# Nanobody variants against a Tumebacillus DUF4176 protein

A leucine in a loop, just past the end of a strand, sits in the middle of this site on a DUF4176 domain-containing protein from Tumebacillus. Around it lie that strand, a loop near the N terminus and an acidic helix.

Target sequence: MTQQLETDYLPLGTLVRLHRGTKRLMIYGRCLNKEETGEQFDYVGVPYPEGFINPEKTFVFNHSAIEEIVHLGFTDEEEVIAQELLQRHRKIVLEVPAE

Starting nanobody: QVQLVESGGGLVQAGGSLRLSCAVSGRTPSNYGLGWFRQAPGKEREFVATILWSLRIKLYADSVKGRFTISRDTAKNMVFLQMNSLKIEDTALYYCAVSEFRSSRYVRNVESVLYWGQGTQVTVSS

Modelled complex:
């Protein structure tokens, strides 16, 4: 379990490429917890340009897996506010020990 | 018009630390990075680190990862570079820069830079 992030979550709509991959992914969800284990993941993405097709073609990954930010997603004041809420939620999860 | 004023350079022994500061005046778009490039004697200007102005999204050159930390104070309109475990190879003129943060590849390129500071000298001695 990752204990701390040194950076904020990337904005929704950001295109990334993962290590050892060539396909670009578009981030559409952030700050995720697996129901069964409580394991936290930073992102869920879909293939670019196809987008969401079905759940089997979505990809869950952490910030450390990102090799390249291909294009930064839209950022405005609403994104800044959302980021503060995401960071508060993430901090609460990280402070509760997993068993 | 954006003005950039660097400070904090100097002479330090290898293994030591320095903290660079950059004060930013004027208007900076939310999708731009504030960060640092450096130029060693006889070399081209190279990317060091950047942080997105609106969010704490940070990028580092591979040569400085784990040793340098970039941060910002948005209330004071400042960006900082904490440089630890300095090596002789880190000797360079360090420039504060405002860059278009279009992609992690483009932001590392000198062509992304809209505004440069005057530079502050960092000299690492043995």
């Amino acid at each position: 379990m990752t204990q701390q992030l040194e950076t904020d979550y990337l904005p929704l709509g950001t295109l990334v490429r993962l290590h050892r991959g060539t396909k670009r992914l578009m981030i559409y969800g952030r700050c995720l917890n697996k129901e069964e284990t409580g394991e936290q993941f930073d992102y869920v993405g879909v293939p670019y340009p196809e987008g969401f097709i079905n759940p089997e073609k979505t990809f869950v990954f952490n910030h450390s897996a990102i090799e390249e930010i291909v294009h930064l997603g839209f950022t405005d004041e609403e994104e800044v506010i959302a980021q503060e809420l995401l960071q508060r939620h993430r901090k609460i999860v990280l402070e509760v020990p997993a068993e | 018009q954006v003005q950039l004023v660097e400070s904090g350079g100097g002479l330090v022994q290898a293994g030591g630390s320095l903290r660079l500061s950059c004060a930013v005046s004027g208007r900076t778009p939310s999708n731009y990075g504030l960060g640092w490039f450096r130029q060693a004697p006889g070399k081209e200007r190279e990317f060091v680190a950047t942080i997105l102005w609106s969010l704490r999204i940070k990028l580092y050159a591979d040569s400085v990862k784990g040793r340098f930390t970039i941060s910002r104070d948005t209330a004071k309109n400042m960006v900082f570079l904490q440089m630890n475990s300095l090596k002789i190879e880190d000797t360079a003129l360090y420039y504060c820069a405002v860059s278009e943060f279009r992609s992690s590849r483009y932001v590392r390129n000198v062509e992304s830079v809209l505004y440069w500071g005057q530079g502050t000298q960092v000299t690492v001695s043995s």

All structures here, and every gain, loss or tie, were computed rather than measured. Numbering is sequential along each chain, with no antibody scheme applied. Each variant was compared with its parent, the best design up to that point.

## The CDR2 and CDR3 contacts

The first variant had valine in place of the nanobody's Leu55, a CDR2 residue resting against the target's Pro11, Thr75, Val80 and Gln83. The modelled interaction got weaker, and no reliable binding arrangement emerged. Valine is shorter and branches next to the backbone, so it may have fitted this patch less well.

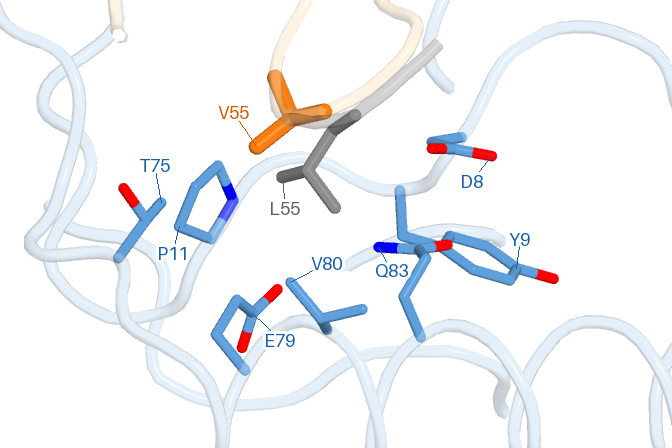
Valine in place of Leu55 near the target's Pro11, Thr75, Val80 and Gln83, with the old side chain gray, the new one orange and target residues blue. Dashes in these pictures mark polar contacts in a single prediction; the text goes by what most predictions agree on, which may be fewer bonds.

Next came tyrosine in place of Ser104 in CDR3. The serine lay against the target's Ile69 and hydrogen bonded to its backbone, including a main-chain pairing. This mutation weakened the modelled interaction greatly, leaving the nanobody's placement uncertain. A large ring probably could not fit where the backbones came so close.

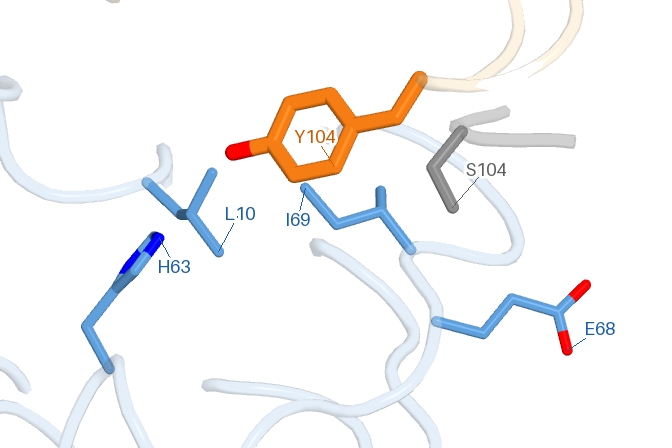
Tyrosine in place of Ser104, with the target's Leu10, His63, Glu68 and Ile69.

Back in CDR2, proline was tried in place of Ile57, which touched the target's Leu10. The modelled interaction became much weaker, again without a trustworthy complex. Proline restricts the backbone and lacks an amide hydrogen, which may have disturbed the neighbouring Arg56, whose hydrogen bonds reached the target's Thr7 and Asp8.

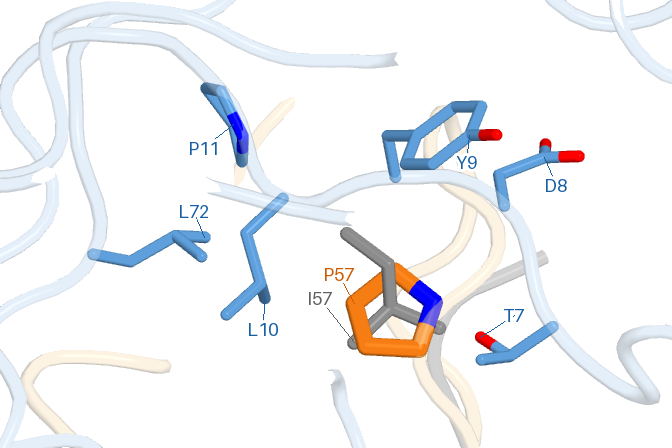
Proline in place of Ile57, overlaid on the parent's pose, near the target's Thr7, Asp8, Leu10 and Leu72.

## CDR1 and the loops beside it

Phenylalanine went in place of Ser30, a CDR1 residue that only grazed the target's Thr75. The modelled interaction got stronger, and this variant became the parent. The ring lay across the target's Thr75, Asp76, Glu77 and Val80, where the loop runs into the helix, and the nanobody's Phe101 gained contact with the target's Leu72. Covering surface that serine could not reach likely explained the gain.

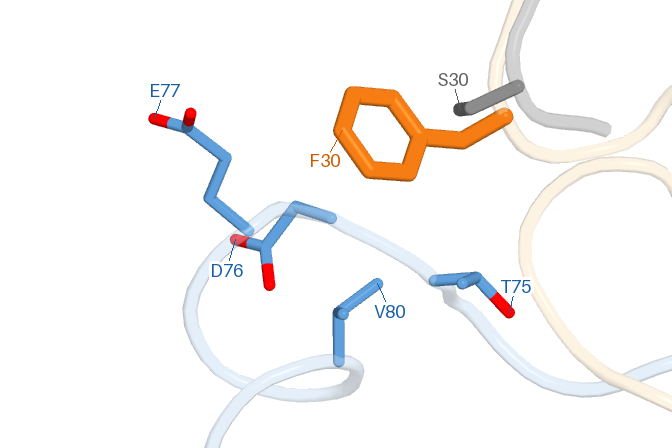
Phenylalanine in place of Ser30, beside the target's Thr75, Asp76, Glu77 and Val80.

In CDR3, isoleucine was put in place of Ser103, which sat against the target's Val70. A much weaker modelled interaction followed, with no dependable docking. Although isoleucine might seem a natural partner for valine, both flanking nanobody residues paired with the target's backbone, probably leaving little room between them.

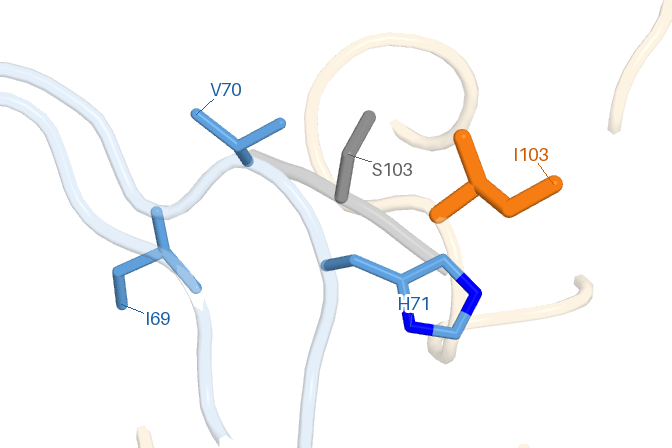
Isoleucine in place of Ser103, next to the target's Ile69, Val70 and His71.

Another variant carried aspartate in place of Asn31, which brushed the target's Leu72, Gly73 and Thr75. The modelled interaction was essentially unchanged, so the parent stayed. Asp31 made no lasting contact, while the nanobody's Ile57 picked up the target's Asp8. The asparagine's light contacts apparently contributed little.

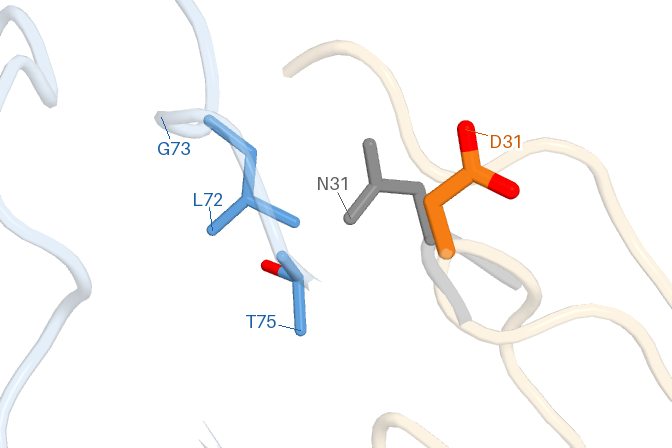
Aspartate in place of Asn31, with the target's Leu72, Gly73 and Thr75.

Serine was then tested in place of Arg105, which formed a salt bridge with the target's Glu68 but also lay near its positively charged Arg17. The modelled interaction held about level, and the mutation was not kept. Ser105 hardly reached Glu68. Losing an attraction and a repulsion together may have balanced out.

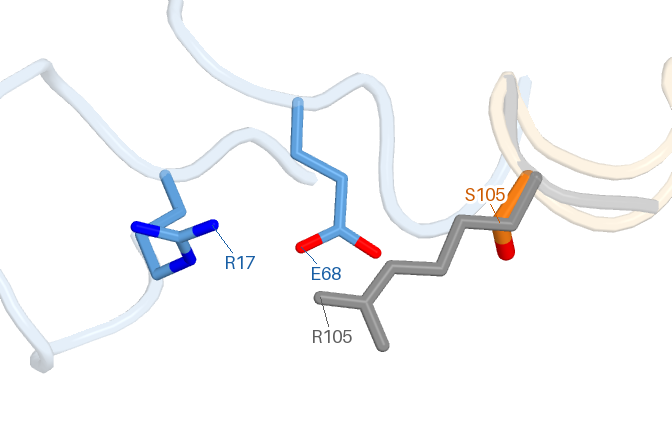
Serine in place of Arg105, near the target's Arg17 and Glu68.

## The helix and the loop before it

Phenylalanine was tried in place of Leu55, which in this parent contacted the target's Pro11, Thr75 and Gln83. The result was a weaker modelled interaction. The ring met the target's Asp8, Thr75, Glu79, Val80 and Gln83, but no longer Pro11. Together with the valine variant, this suggested that leucine's shape mattered more than bulk, and that touching more residues need not help.

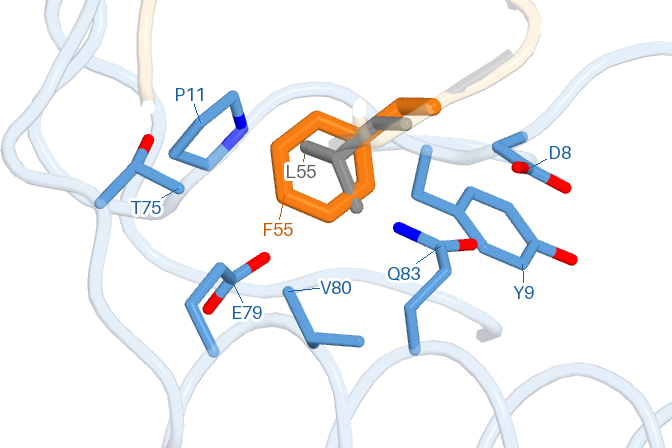
Phenylalanine in place of Leu55, among the target's Asp8, Pro11, Thr75, Glu79, Val80 and Gln83.

The next mutation put arginine in place of Phe30, whose ring covered the target's Thr75, Asp76, Glu77 and Val80. The modelled interaction weakened. Arg30 only skimmed the target's Phe74 and Thr75, forming no salt bridge with the nearby acids, and the nanobody's Phe101 lost its contact with Leu72. Despite its negative charge, this patch seemed better served by a flat, nonpolar side chain.

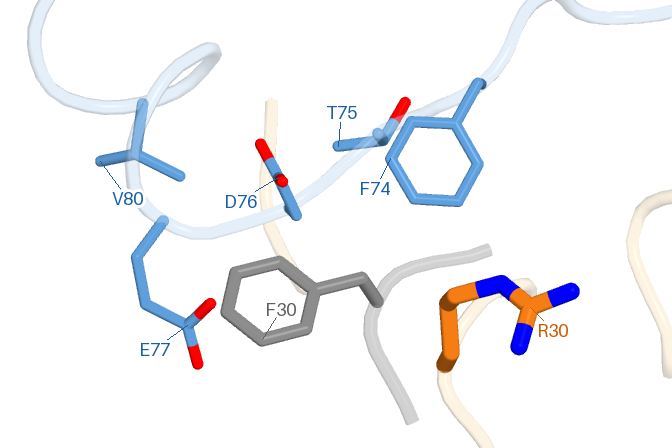
Arginine in place of Phe30, with the target's Phe74, Thr75, Asp76, Glu77 and Val80.

## The N-terminal loop and the edges of the site

Methionine went in place of Lys58, a CDR2 residue that made a salt bridge with the target's Glu6. This strengthened the modelled interaction, and the mutation was carried forward alongside Phe30. Met58 lightly touched the target's Glu6 and Thr7, and the nanobody's Arg56 gained a hydrogen bond to the Glu6 backbone. Exposed salt bridges are often worth little, and giving this one up may have let the loop settle closer to CDR2.

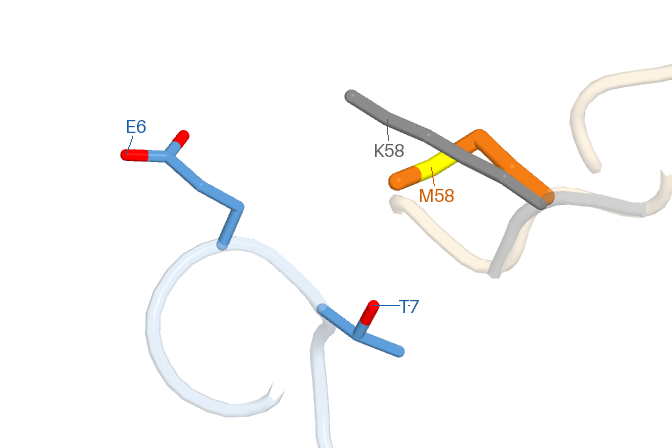
Methionine in place of Lys58, beside the target's Glu6 and Thr7.

In CDR1, isoleucine was introduced in place of Thr28, which had no consistent contact with the target. The modelled interaction grew stronger, making this variant the new parent. Ile28 stayed clear of the target too, and the only contact change was that the nanobody's Leu55 lost the target's Thr75. The contacts did not explain this gain.

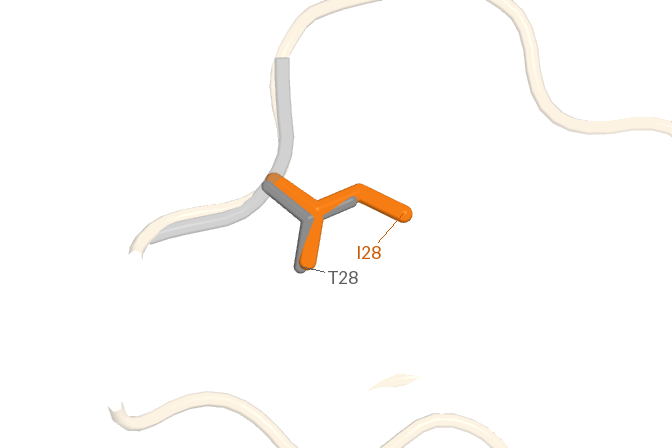
Isoleucine in place of Thr28, with no target residue close enough to draw.

Leucine was then put in place of Ile57, which by now rested on the target's Asp8 and Leu10. The modelled interaction came out weaker. Leu57 kept Leu10 but exchanged Asp8 for the target's Ile69. Since the two side chains are isomers, shape was the likely cause: isoleucine's branching next to the backbone may have suited this extended stretch, which proline had also failed to fit.

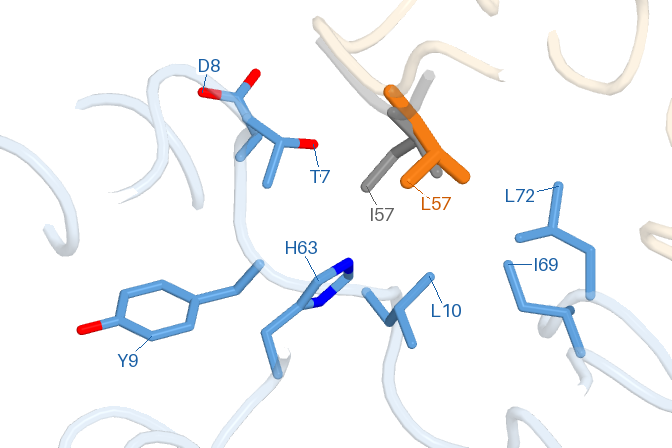
Leucine in place of Ile57, near the target's Asp8, Leu10 and Ile69.

Serine in place of Arg105 was tested again in the newer parent, where the arginine lay against the target's Glu68 and formed a salt bridge with it, still close to Arg17. Once more the modelled interaction showed no real change, and arginine stayed. The serine's contact with Glu68 was marginal, supporting the idea that the bridge brought little net benefit.

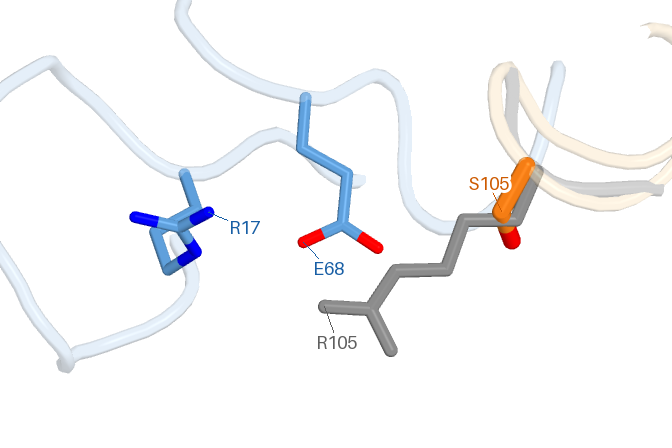
Serine in place of Arg105 in the newer parent, with the target's Arg17 and Glu68.

Proline in place of Ile57 was also revisited, replacing a side chain that touched the target's Asp8 and Leu10. The modelled interaction was far weaker. Pro57 still met Leu10, but the nanobody moved, and its Arg56 lost the backbone hydrogen bonds to the target's Thr7 and Asp8. New contacts, from the nanobody's Asn31 to Leu72 and Thr75 and from its Phe101 to Ile69, evidently did not compensate. This fitted the idea that proline disrupted the backbone pairing next door.

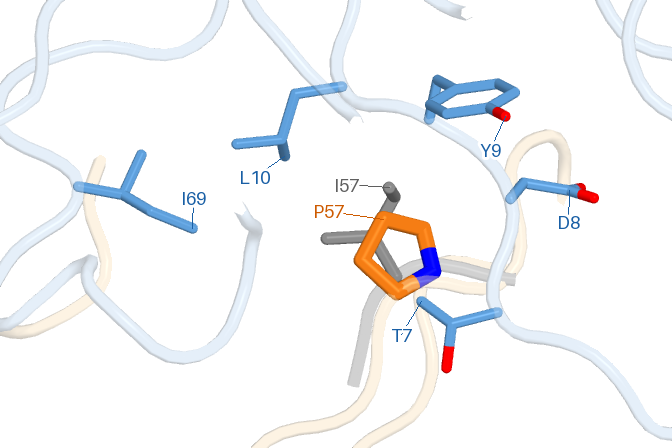
Proline in place of Ile57, beside the target's Thr7, Asp8, Leu10 and Ile69.

## The strand and Leu72

Histidine was tried in place of Arg105, the residue paired with the target's Glu68 and close to its Arg17. The modelled interaction was neither stronger nor weaker to any real degree, and the parent was retained. His105 had no persistent partner on the target. As with serine, the position appeared to matter little.

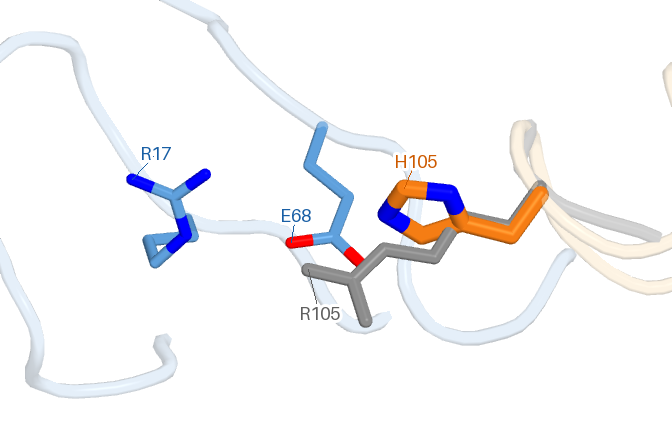
Histidine in place of Arg105, near the target's Arg17 and Glu68.

In CDR2, glutamate went in place of Leu52, which pressed against the target's Leu72. The modelled interaction weakened sharply. Glu52 made only glancing contact with Leu72, and the nanobody's Phe30 lost the target's Val80, although its Asn31 gained a hydrogen bond to the Gly73 backbone and its Leu55 regained Thr75. A charged group is costly to shield from water, and probably made a poor partner for the target's leucine.

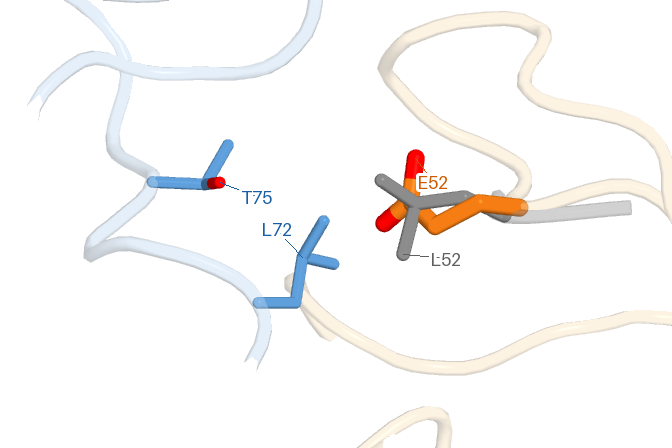
Glutamate in place of Leu52, with the target's Leu72 and Thr75.

Methionine was put in place of Ser103, the small residue against the target's Val70. This made the modelled interaction much weaker. Met103 only brushed the target's Ile69, Val70 and His71, and the nanobody's Phe101 came off Leu72. Both flexible methionine and branched isoleucine had fared badly here, pointing to a need for a small or polar side chain.

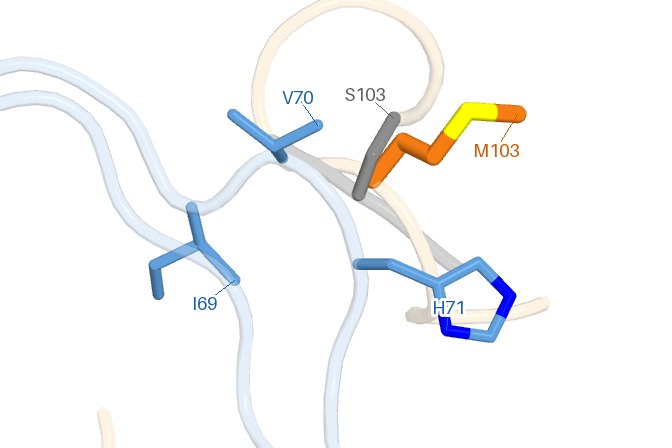
Methionine in place of Ser103, alongside the target's Ile69, Val70 and His71.

Isoleucine was tested in place of Phe101, a CDR3 residue lying against the target's Leu72. The modelled interaction got weaker, and the mutation was dropped. Ile101 still contacted Leu72, and the nanobody's Leu55 recovered Thr75, so no lost contact accounted for the result. The broader aromatic ring may simply have covered the leucine better.

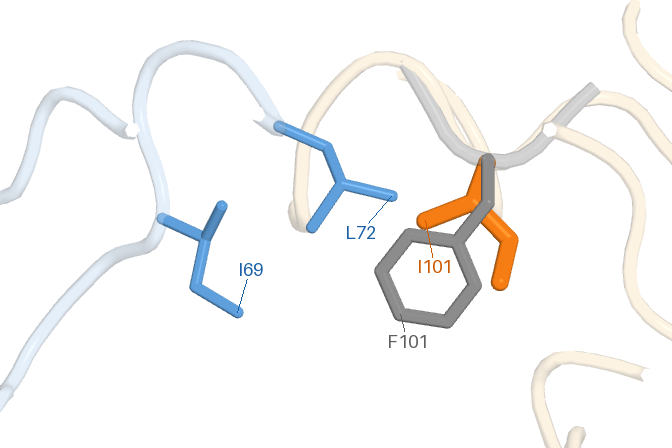
Isoleucine in place of Phe101, next to the target's Ile69 and Leu72.

## What this target wants from a binder

The best design combined isoleucine in place of Thr28, phenylalanine in place of Ser30 and methionine in place of Lys58. Its modelled interaction was far stronger than the starting nanobody's, and its interface was predicted with confidence.

Final nanobody: QVQLVESGGGLVQAGGSLRLSCAVSGRIPFNYGLGWFRQAPGKEREFVATILWSLRIMLYADSVKGRFTISRDTAKNMVFLQMNSLKIEDTALYYCAVSEFRSSRYVRNVESVLYWGQGTQVTVSS

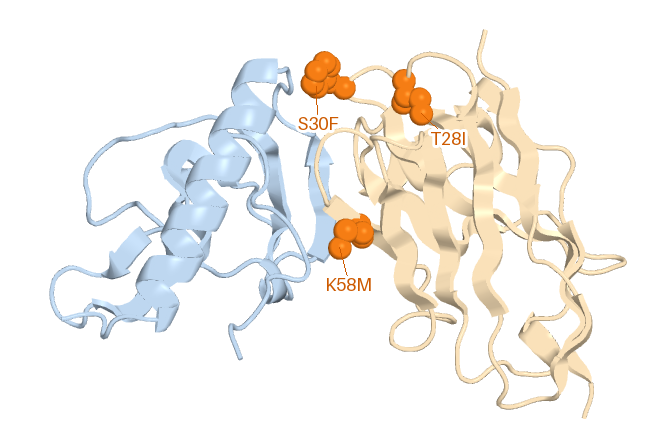
The whole final complex, with the target pale blue, the nanobody pale orange and the side chains that differ from the start as orange spheres.

The predictions favored nonpolar side chains of particular shapes: the nanobody's Leu52 and Phe101 against the target's Leu72, Phe30 over the start of the helix, Leu55 against Pro11, Val80 and Gln83, and Ile57 against Asp8 and Leu10. Methionine was preferred to lysine at nanobody position 58, where it lay against the target's Thr7 in the final model. Ile28 was favored for reasons the contacts did not reveal.

The models also favored preserving the backbone pairings of the nanobody's Arg56 with the target's Asp8, Arg102 with Leu72 and Ser104 with Ile69, though neither arginine was itself mutated. On the nanobody, that argued for keeping the serines at 103 and 104 and avoiding bulk there, proline at 57, an acid at 52 and arginine at 30. Positions 31 and 105 tolerated the mutations tried, and the salt bridges to the target's Glu6 and Glu68 were predicted to be dispensable.